The target was microtubule associated protein 1 light chain 3 gamma, from Amniota.

Target sequence: MQPLQTYQVVRPFKQRKSFATRVEEVASIRGKFPTKIPVIVERYQREKYLPLLDKTKFLVPQELTMTQFITIIRSRMALSNTQAFYLLVNNRSLASMSLTLAEVYRNYKDEDGFLYMTYASQEMFGGFLTIGNCKECLLKT

Starting binder sequence: QPIVEPEKDEEGRWHYLFAVVDEDGDMIYIALYYESPDITLEEAEKQLRELLKELGLPNAKIQFVNDNYWEEIGPNQ

Modelled complex:
């Protein structure tokens, strides 16, 4: 009925909402749910095999471990036990998946107050495809 | 079955946000803008499908994205 006025190609969550808005969203939701962690979960932009989640913003109990959270996300994707699934937190691999969301939040939350996570079917090493494909990067180390 | 309504952006414009995945698996996000909130998700998806045909992506998969919805984890919370 109403015609489309215009359209825009936009970026991931962090780039399609201003910093001020993201800070306000975190402050608001933490006031309502002080024991939960505000988490953004997005597909790695070059991921080819894992499905999109139908949700981006998650409230996660602070006592939940990363292993437990990954299990929930895998279940939401209906992944078989053989499907590889990796989760980066703030573009880094975690040292231990037994860390709680509270511990991860303390060390890895963004300046806006969100905890950002990216999922992929291949192991990631801080920009993993760039490192694996970049001979100059290998020579520096 | 939740009611899905368009959202205002920071400039006050009504929109729906979609993830669009092409046949090669590459993803972009497209926001569709409207003058009023009188547009259903179903109508917006139809308009996006027509737009994608014009852009050369007739077989792309689309998925509605709700940036204002919080998914609460854990049955005990």
């Amino acid at each position: 009925m109403q015609p489309l006025q215009t359209y825009q190609v936009v970026r991931p969550f962090k780039q399609r909402k201003s910093f001020a808005t993201r800070v306000e969203e975190v402050a608001s939701i933490r006031g309502k749910f002080p024991t939960k962690i505000p988490v953004i979960v997005e597909r790695y932009q070059r991921e080819k095999y894992l499905p999109l989640l139908d949700k981006t913003k998650f409230l996660v109990p602070q006592e939940l471990t990363m292993t437990q959270f990954i299990t929930i996300i895998r279940s939401r994707m209906a992944l078989s036990n053989t499907q590889a699934f990796y989760l980066l937190v703030n573009n880094r691999s975690l040292a231990s998946m037994s860390l709680t969301l509270a511990e991860v939040y303390r060390n890895y939350k963004d300046e806006d107050g969100f905890l950002y996570m990216t999922y992929a079917s291949q192991e990631m090493f801080g920009g993993f495809l760039t490192i694996g494909n970049c001979k100059e990067c290998l020579l520096k180390t | 079955q939740p009611i899905v309504e368009p959202e205002k952006d920071e400039e006050g414009r009504w929109h729906y946000l979609f993830a669009v995945v092409d046949e090669d698996g590459d993803m972009i996000y497209i926001a569709l803008y409207y003058e009023s909130p009188d547009i259903t998700l179903e109508e917006a998806e139809k308009q996006l499908r027509e737009l994608l045909k014009e852009l050369g992506l007739p077989n792309a998969k689309i998925q509605f994205v709700n940036d204002n919805y919080w998914e609460e984890i854990g049955p005990n919370q």

All structures and outcomes described here were computed, and none has been tested by experiment.

The first variant of the binder was Ile28Val+Ile30Arg+Leu55His. Strand residue Ile28 had rested against target Val9, while its neighbour Ile30 and helix residue Leu55 met target Tyr7. With these changes applied, predicted binding went down. Arg30 hydrogen-bonded to Tyr7, but His55 only grazed it and Val28 made no lasting contact. Thinner hydrophobic cover along this target strand may have outweighed the new bond.

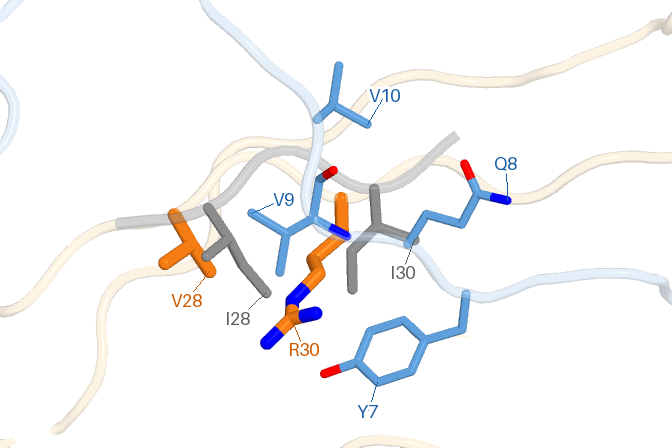
Ile30Arg and Ile28Val beside target Tyr7, Gln8, Val9 and Val10, with old side chains gray, new ones orange and target residues blue. Throughout, dashed lines are the polar contacts of just the one model drawn; the discussion ignores those that don't recur across predictions.

In Glu10Asp+Arg13Glu+Leu17Phe, loop residue Glu10 had hydrogen-bonded to target Ser18 and Thr21. On a binder strand, Leu17 had touched target Arg16, and Arg13 had no regular partner. This variant was a far weaker predicted binder than its parent, the best design so far. Asp10 kept the hydrogen bonds and Phe17 added target Val10, although binder Gly25 and Glu35 lost backbone bonds. The local contacts did not explain so large a decline.

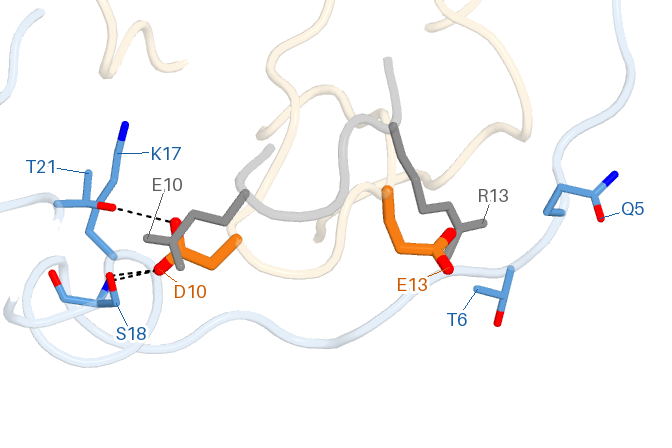
Glu10Asp and Arg13Glu with target Gln5, Thr6, Lys17, Ser18 and Thr21.

Glu10Arg+Ser36Asp+Leu55Ile replaced the same glutamate, a loop serine that hydrogen-bonded to target Gln2, and the leucine beside target Tyr7. The prediction was that it weakened binding. Arg10 lost the bonds to Ser18 and Thr21, Asp36 held Gln2 only through the backbone, and Ile55 scarcely reached Tyr7. Any of these losses could have contributed, and arginine probably made a poor neighbour for the positively charged target Lys17.

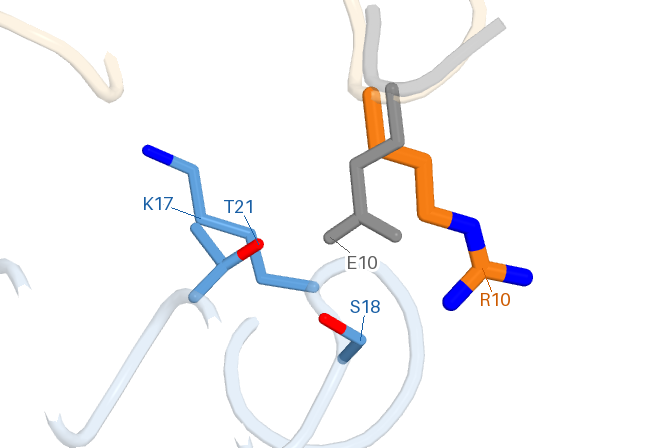
Glu10Arg near target Lys17, Ser18 and Thr21.

Glu35Lys+Val65Ile altered two binder loops. Glu35 had lain against target Gln5 with its backbone bonded to target Gln2, and Val65 had brushed target Arg16 and Thr56. The computed effect was an improvement, and this variant became the parent. Lys35 made backbone hydrogen bonds to both glutamines, while Ile65 remained peripheral. Better anchoring of the target's N-terminus was one possible cause, but the changes were not separated.

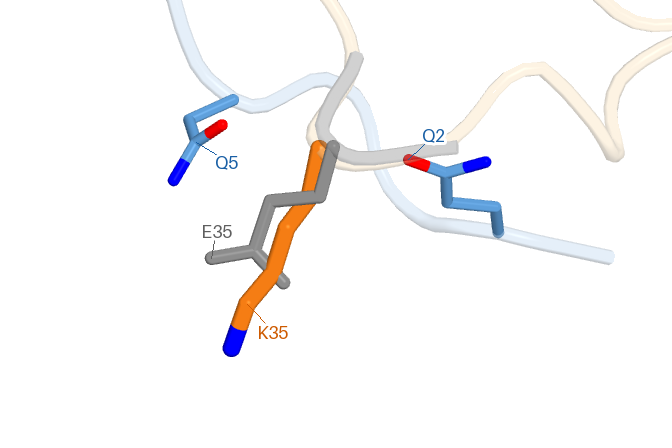
Glu35Lys beside target Gln2 and Gln5.

Lys8Leu+Tyr34Phe+Lys35Tyr exchanged that new lysine, the strand tyrosine covering target Gln2, Pro3 and Leu4, and a strand lysine with no consistent target contact. The modelled grip stayed about as it was, and the parent was kept. Leu8 remained unengaged, and Tyr35 traded the bond to Gln5 for packing. Phe34 covered the same residues as tyrosine, suggesting that the ring mattered more than its hydroxyl.

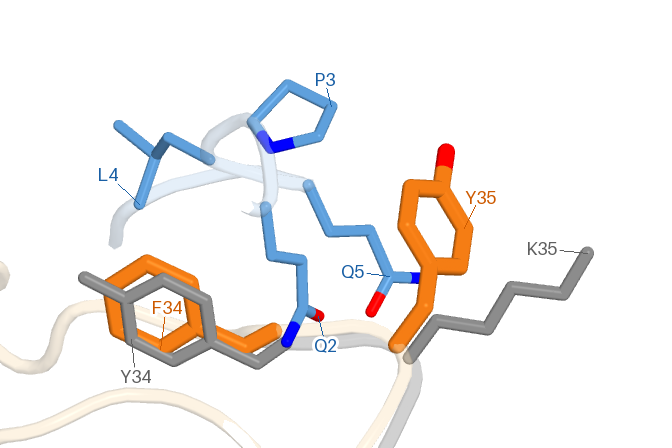
Tyr34Phe and Lys35Tyr along target Gln2, Pro3, Leu4 and Gln5.

Tyr33Ala+Leu51Met+Asp67Tyr came next. Tyr33 had paired with the target's N-terminal strand and lain across its Thr6, Tyr7 and Gln8, and helix residue Leu51 had touched Tyr7. Loop residue Asp67 had formed a salt bridge with target Arg16, beside Phe13 and Lys17. Swapped into the parent, the changes severely impaired predicted binding. Ala33 retained only backbone pairing, while Met51 still met Tyr7. Tyr67 gained contacts, including a hydrogen bond to target Glu42, but lost the salt bridge. The missing ring and missing charge were both plausible causes.

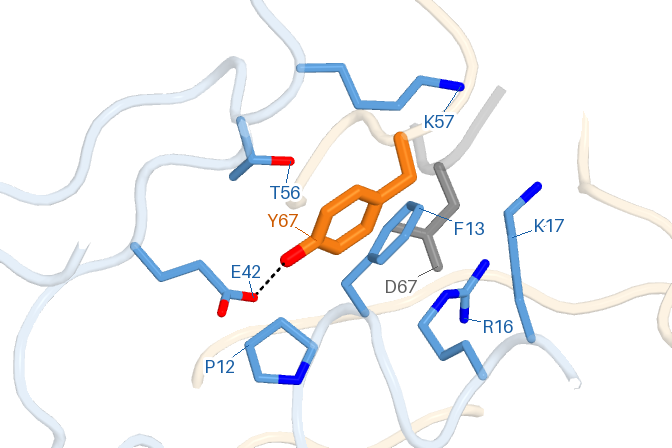
Asp67Tyr among target Pro12, Phe13, Arg16, Lys17, Glu42, Thr56 and Lys57.

Tyr34Leu+Leu51Ile+Trp70Tyr revisited positions 34 and 51 and replaced a loop tryptophan nestled among target Ile29, Pro38, Lys57, Phe58, Leu59 and Phe114. With this set, binding was expected to fall sharply. Ile51 still touched target Tyr7, but Leu34 lost the contacts with target Gln2, Pro3 and Leu4. Tyr70 hydrogen-bonded to target Glu25 and no longer reached Pro38. A loosened N-terminus, or a hydroxyl in a largely hydrophobic pocket, may have been responsible.

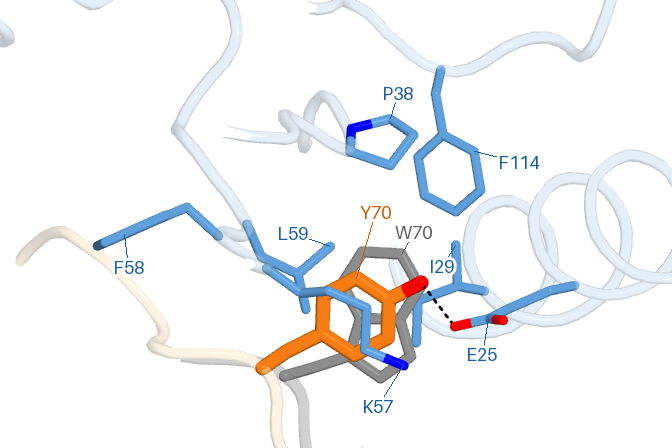
Trp70Tyr among target Glu25, Ile29, Pro38, Leu59 and Phe114.

In Leu32Phe+Gln77Tyr, strand residue Leu32 had contacted target Leu4, and the C-terminal Gln77 had leaned on target Ile72. The variant was predicted to be a weaker binder than the parent. Phe32 kept Leu4 and added target Tyr7, whereas Tyr77 left Ile72 and only skimmed target Glu63. The extra aromatic bulk brought no net benefit, perhaps because the binder's tail lost its resting place.

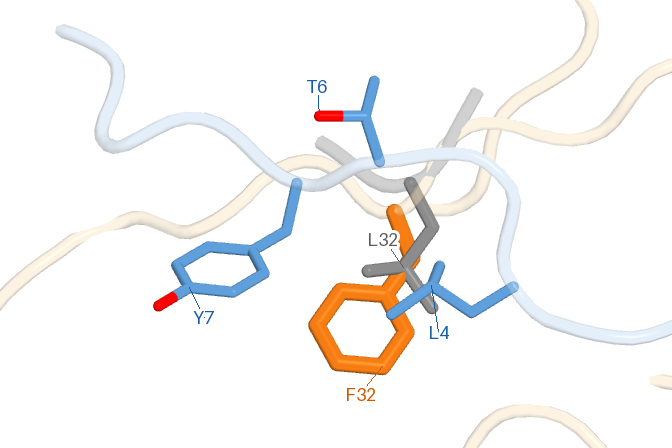
Leu32Phe beside target Leu4, Thr6 and Tyr7.

Tyr29Ser+Asp67Phe removed the aspartate bridging to target Arg16 and a strand tyrosine that paired with target Val10 and touched Pro12. The calculation suggested that this weakened binding. Ser29 preserved the pairing but fell short of Pro12. Phe67 merely lay against Arg16, without the salt bridge or the backbone bond to target Lys57. This again suggested that a ring could not replace a carboxylate beside these basic residues.

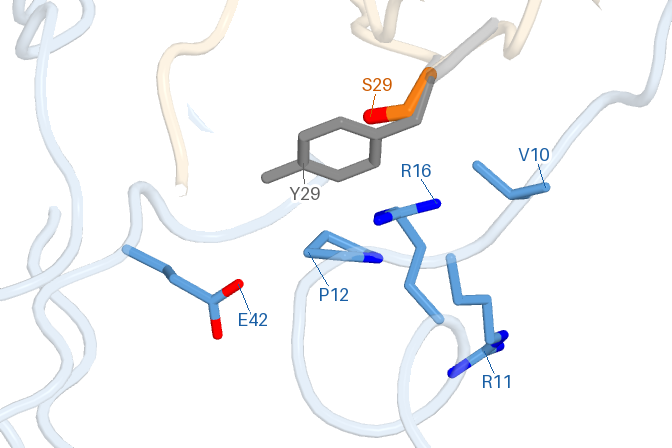
Tyr29Ser near target Val10, Arg11, Pro12, Arg16 and Glu42.

Met27Gln+Gln63Val+Trp70Phe involved the pocket tryptophan and two strand residues, Met27 against target Arg43 and Gln63 against target Leu52 and Asp54. The predicted result was essentially a draw, so the parent stood. Gln27 added a hydrogen bond to Arg43, Val63 kept both neighbours, and Phe70 retained the pocket contacts except target Phe58. Phenylalanine seemed tolerable, although gains elsewhere could have masked a cost.

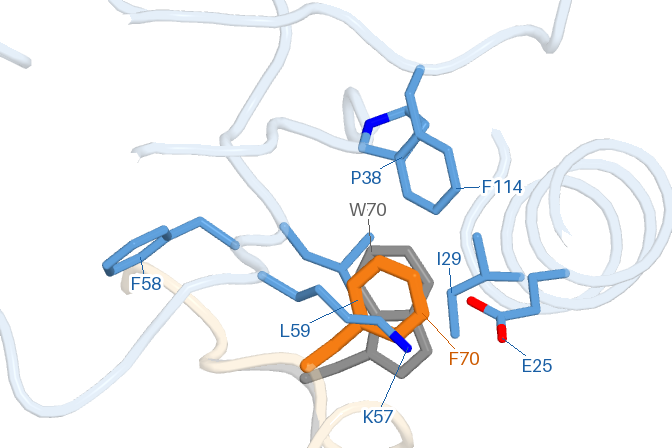
Trp70Phe among target Ile29, Pro38, Phe58, Leu59 and Phe114.

Ile65Arg+Glu72Ala+Ile73Ser fell in the binder's C-terminal loop. Ile65 had been marginal, and Glu72 had formed a salt bridge with target Lys36. Ile73 had paired with target Leu59 and fitted among target Phe58, Val60, Pro61 and Ile72. The modelled grip was greatly loosened. Neither Arg65 nor Ser73 held a contact, and Ala72 took over the pairing with Leu59. The loop had apparently slipped on losing a hydrophobic anchor and a charge pair.

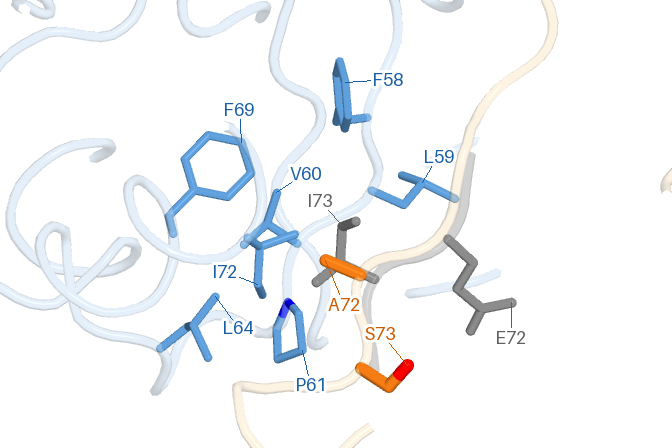
Ile73Ser and Glu72Ala near target Phe58, Leu59, Val60, Pro61 and Ile72.

Val21Ala+Gln63Val+Phe64Val shortened three strand residues. Val21 had touched target Leu52, Gln63 had touched Leu52 and Asp54, and Phe64 had grazed Asp54. Introduced into the parent, these changes boosted predicted binding and were carried forward. The contact partners stayed the same and so offered no explanation. Smaller side chains may have let the binder's sheet settle more comfortably against this target loop.

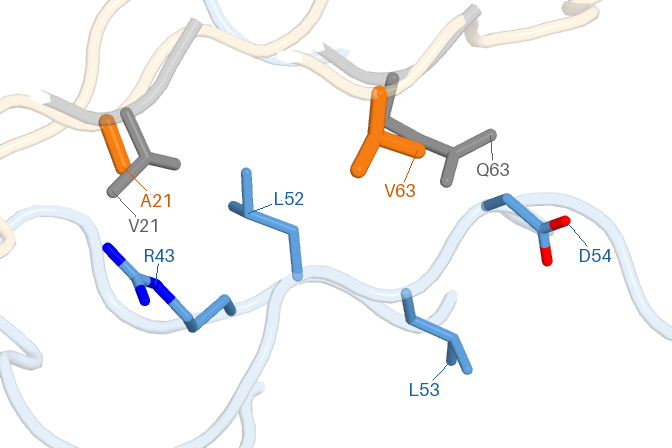
Gln63Val and Val21Ala near target Arg43, Leu52, Leu53 and Asp54.

Asp26Asn+Met27Gln+Ile28Lys changed consecutive strand residues. Asp26 had formed a salt bridge with target Lys48, Met27 had met target Arg43, Gln45 and Leu52, and Ile28 had met target Val9. With these in place, predicted binding went up, and the variant became the parent. Asn26 hydrogen-bonded to Lys48, Gln27 hydrogen-bonded to Arg43 while still touching Leu52, and Lys28 stayed against Val9, presumably through its long aliphatic stem. Amides seemed to suit this polar edge, though Met27Gln had earlier appeared in a neutral variant and could not be credited alone.

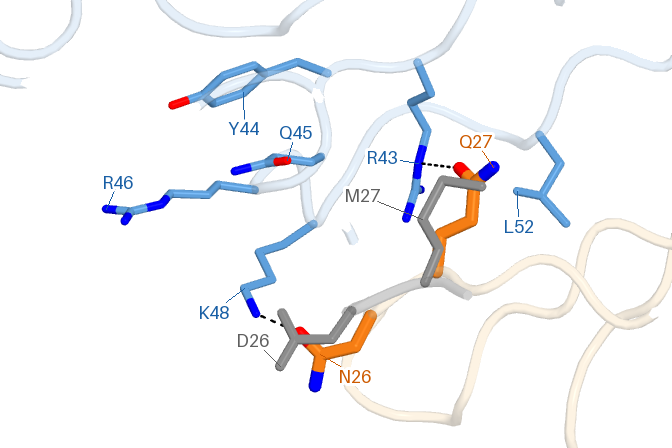
Met27Gln and Asp26Asn near target Arg43, Gln45, Lys48 and Leu52.

In Tyr29His+Ile39Ala+Val63Ile, Tyr29 had by now spanned target Val10, Arg11 and Pro12 and hydrogen-bonded to target Glu42. Loop residue Ile39 had brushed target Met1 and Gln2, and Val63 had met target Leu52 and Asp54. This was a much weaker predicted binder than the parent. Ile63 kept its partners, but His29 held only Val10. Ala39 touched Gln2, yet nearby binder residues lost their backbone bonds to it. Both ends of the strand pairing had probably suffered.

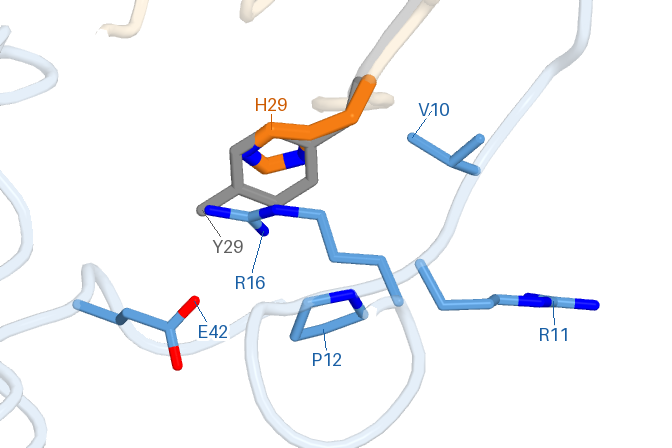
Tyr29His beside target Val10, Arg11, Pro12, Arg16 and Glu42.

Lys35Thr+Val63Met+Asp67Tyr replaced the lysine bonded to target Gln2, the same valine, and the aspartate paired with target Arg16. The expectation from the model was substantially weakened binding. Thr35 added a hydrogen bond to Gln2, and Met63 kept its neighbours. Tyr67 made broad contact around target Phe13 but lost the salt bridge, and binder Tyr29 lost its bond to target Glu42. The recurring decline with rings at position 67 implicated the missing aspartate, although no variant isolated it.

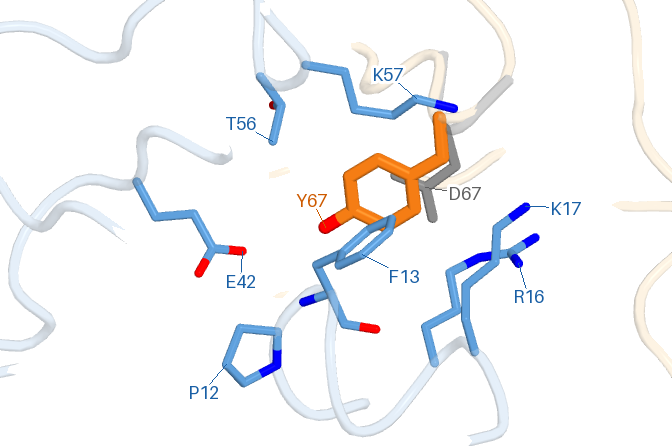
Asp67Tyr near target Phe13, Arg16, Lys17, Glu42 and Thr56.

Tyr33Gln+Ile73Tyr altered the tyrosine lying over target Thr6, Tyr7 and Gln8 and the isoleucine in the hydrophobic site at target Phe58. The computed verdict was an impairment. Both new residues kept their backbone pairing, but Gln33 lost Tyr7, and Tyr73 lost target Val60 and Pro61. Glutamine probably offered too little flat surface, and a rigid ring may have fitted less snugly than branched isoleucine.

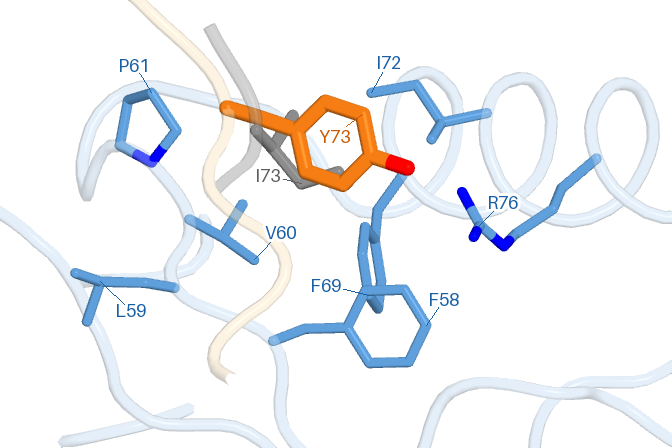
Ile73Tyr among target Phe58, Val60, Pro61 and Ile72.

Ala31Ser+Trp70Phe+Glu72Asp changed the strand alanine paired with target Gln8, the pocket tryptophan, and the glutamate that lay along target Lys36 and bridged to it. The predicted grip was loosened, and the parent was retained. Ser31 kept the pairing and Phe70 the pocket contacts, while the shorter Asp72 kept the salt bridge but lost the packing. Since Trp70Phe had also appeared in a neutral variant, the cost may have come from the other changes or from the combination.

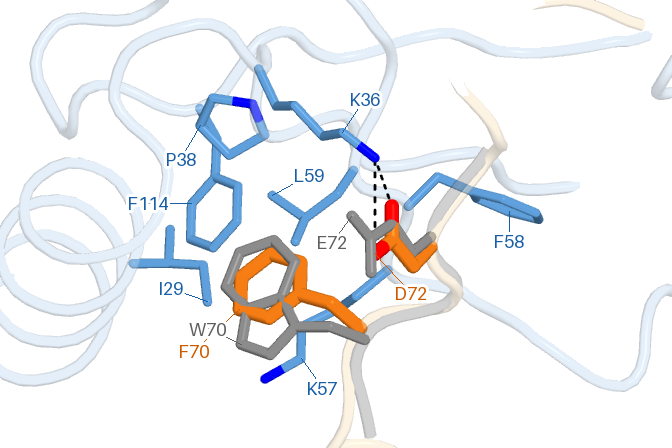
Trp70Phe and Glu72Asp with target Ile29, Lys36, Pro38, Leu59 and Phe114.

The best design overall combined Glu35Lys+Val65Ile, Val21Ala+Gln63Val+Phe64Val and Asp26Asn+Met27Gln+Ile28Lys. It was predicted to bind far better than the starting design, with a confidently modelled interface.

Final binder sequence: QPIVEPEKDEEGRWHYLFAVADEDGNQKYIALYYKSPDITLEEAEKQLRELLKELGLPNAKIVVINDNYWEEIGPNQ

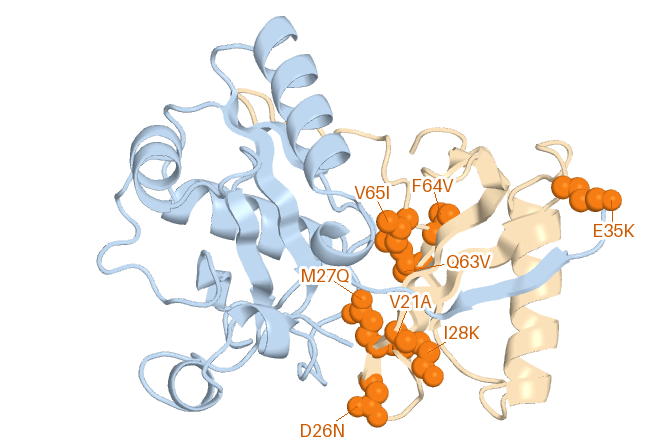
The whole final complex, with the target pale blue, the binder pale orange and side chains that differ from the start shown as orange spheres.

The predictions favored a binder that paired its backbone with two target strands, though every inference about a single position came from combined changes. Along the target's N-terminal strand, they favored tyrosines at binder positions 29 and 33, an aromatic ring at 34, and aliphatic residues at 30, 51 and 55 near target Tyr7. Along target Lys57 to Leu59, they favored tryptophan at 70, with phenylalanine sometimes tolerated, and isoleucine at 73. Acidic residues flanked these hydrophobic anchors, with binder Asp67 facing target Arg16, Glu71 facing Arg76 and Glu72 facing Lys36, while Glu10 hydrogen-bonded to target Ser18 and Thr21. The preferred design also placed amides at 26 and 27 against target Lys48 and Arg43, small side chains at 21, 63 and 64, and lysines at 28 and 35. The predictions disfavored variants that put a ring at 67, replaced the rings at 29, 33 or 34 with smaller residues, or set a hydroxyl at 70 or 73, even when new contacts appeared.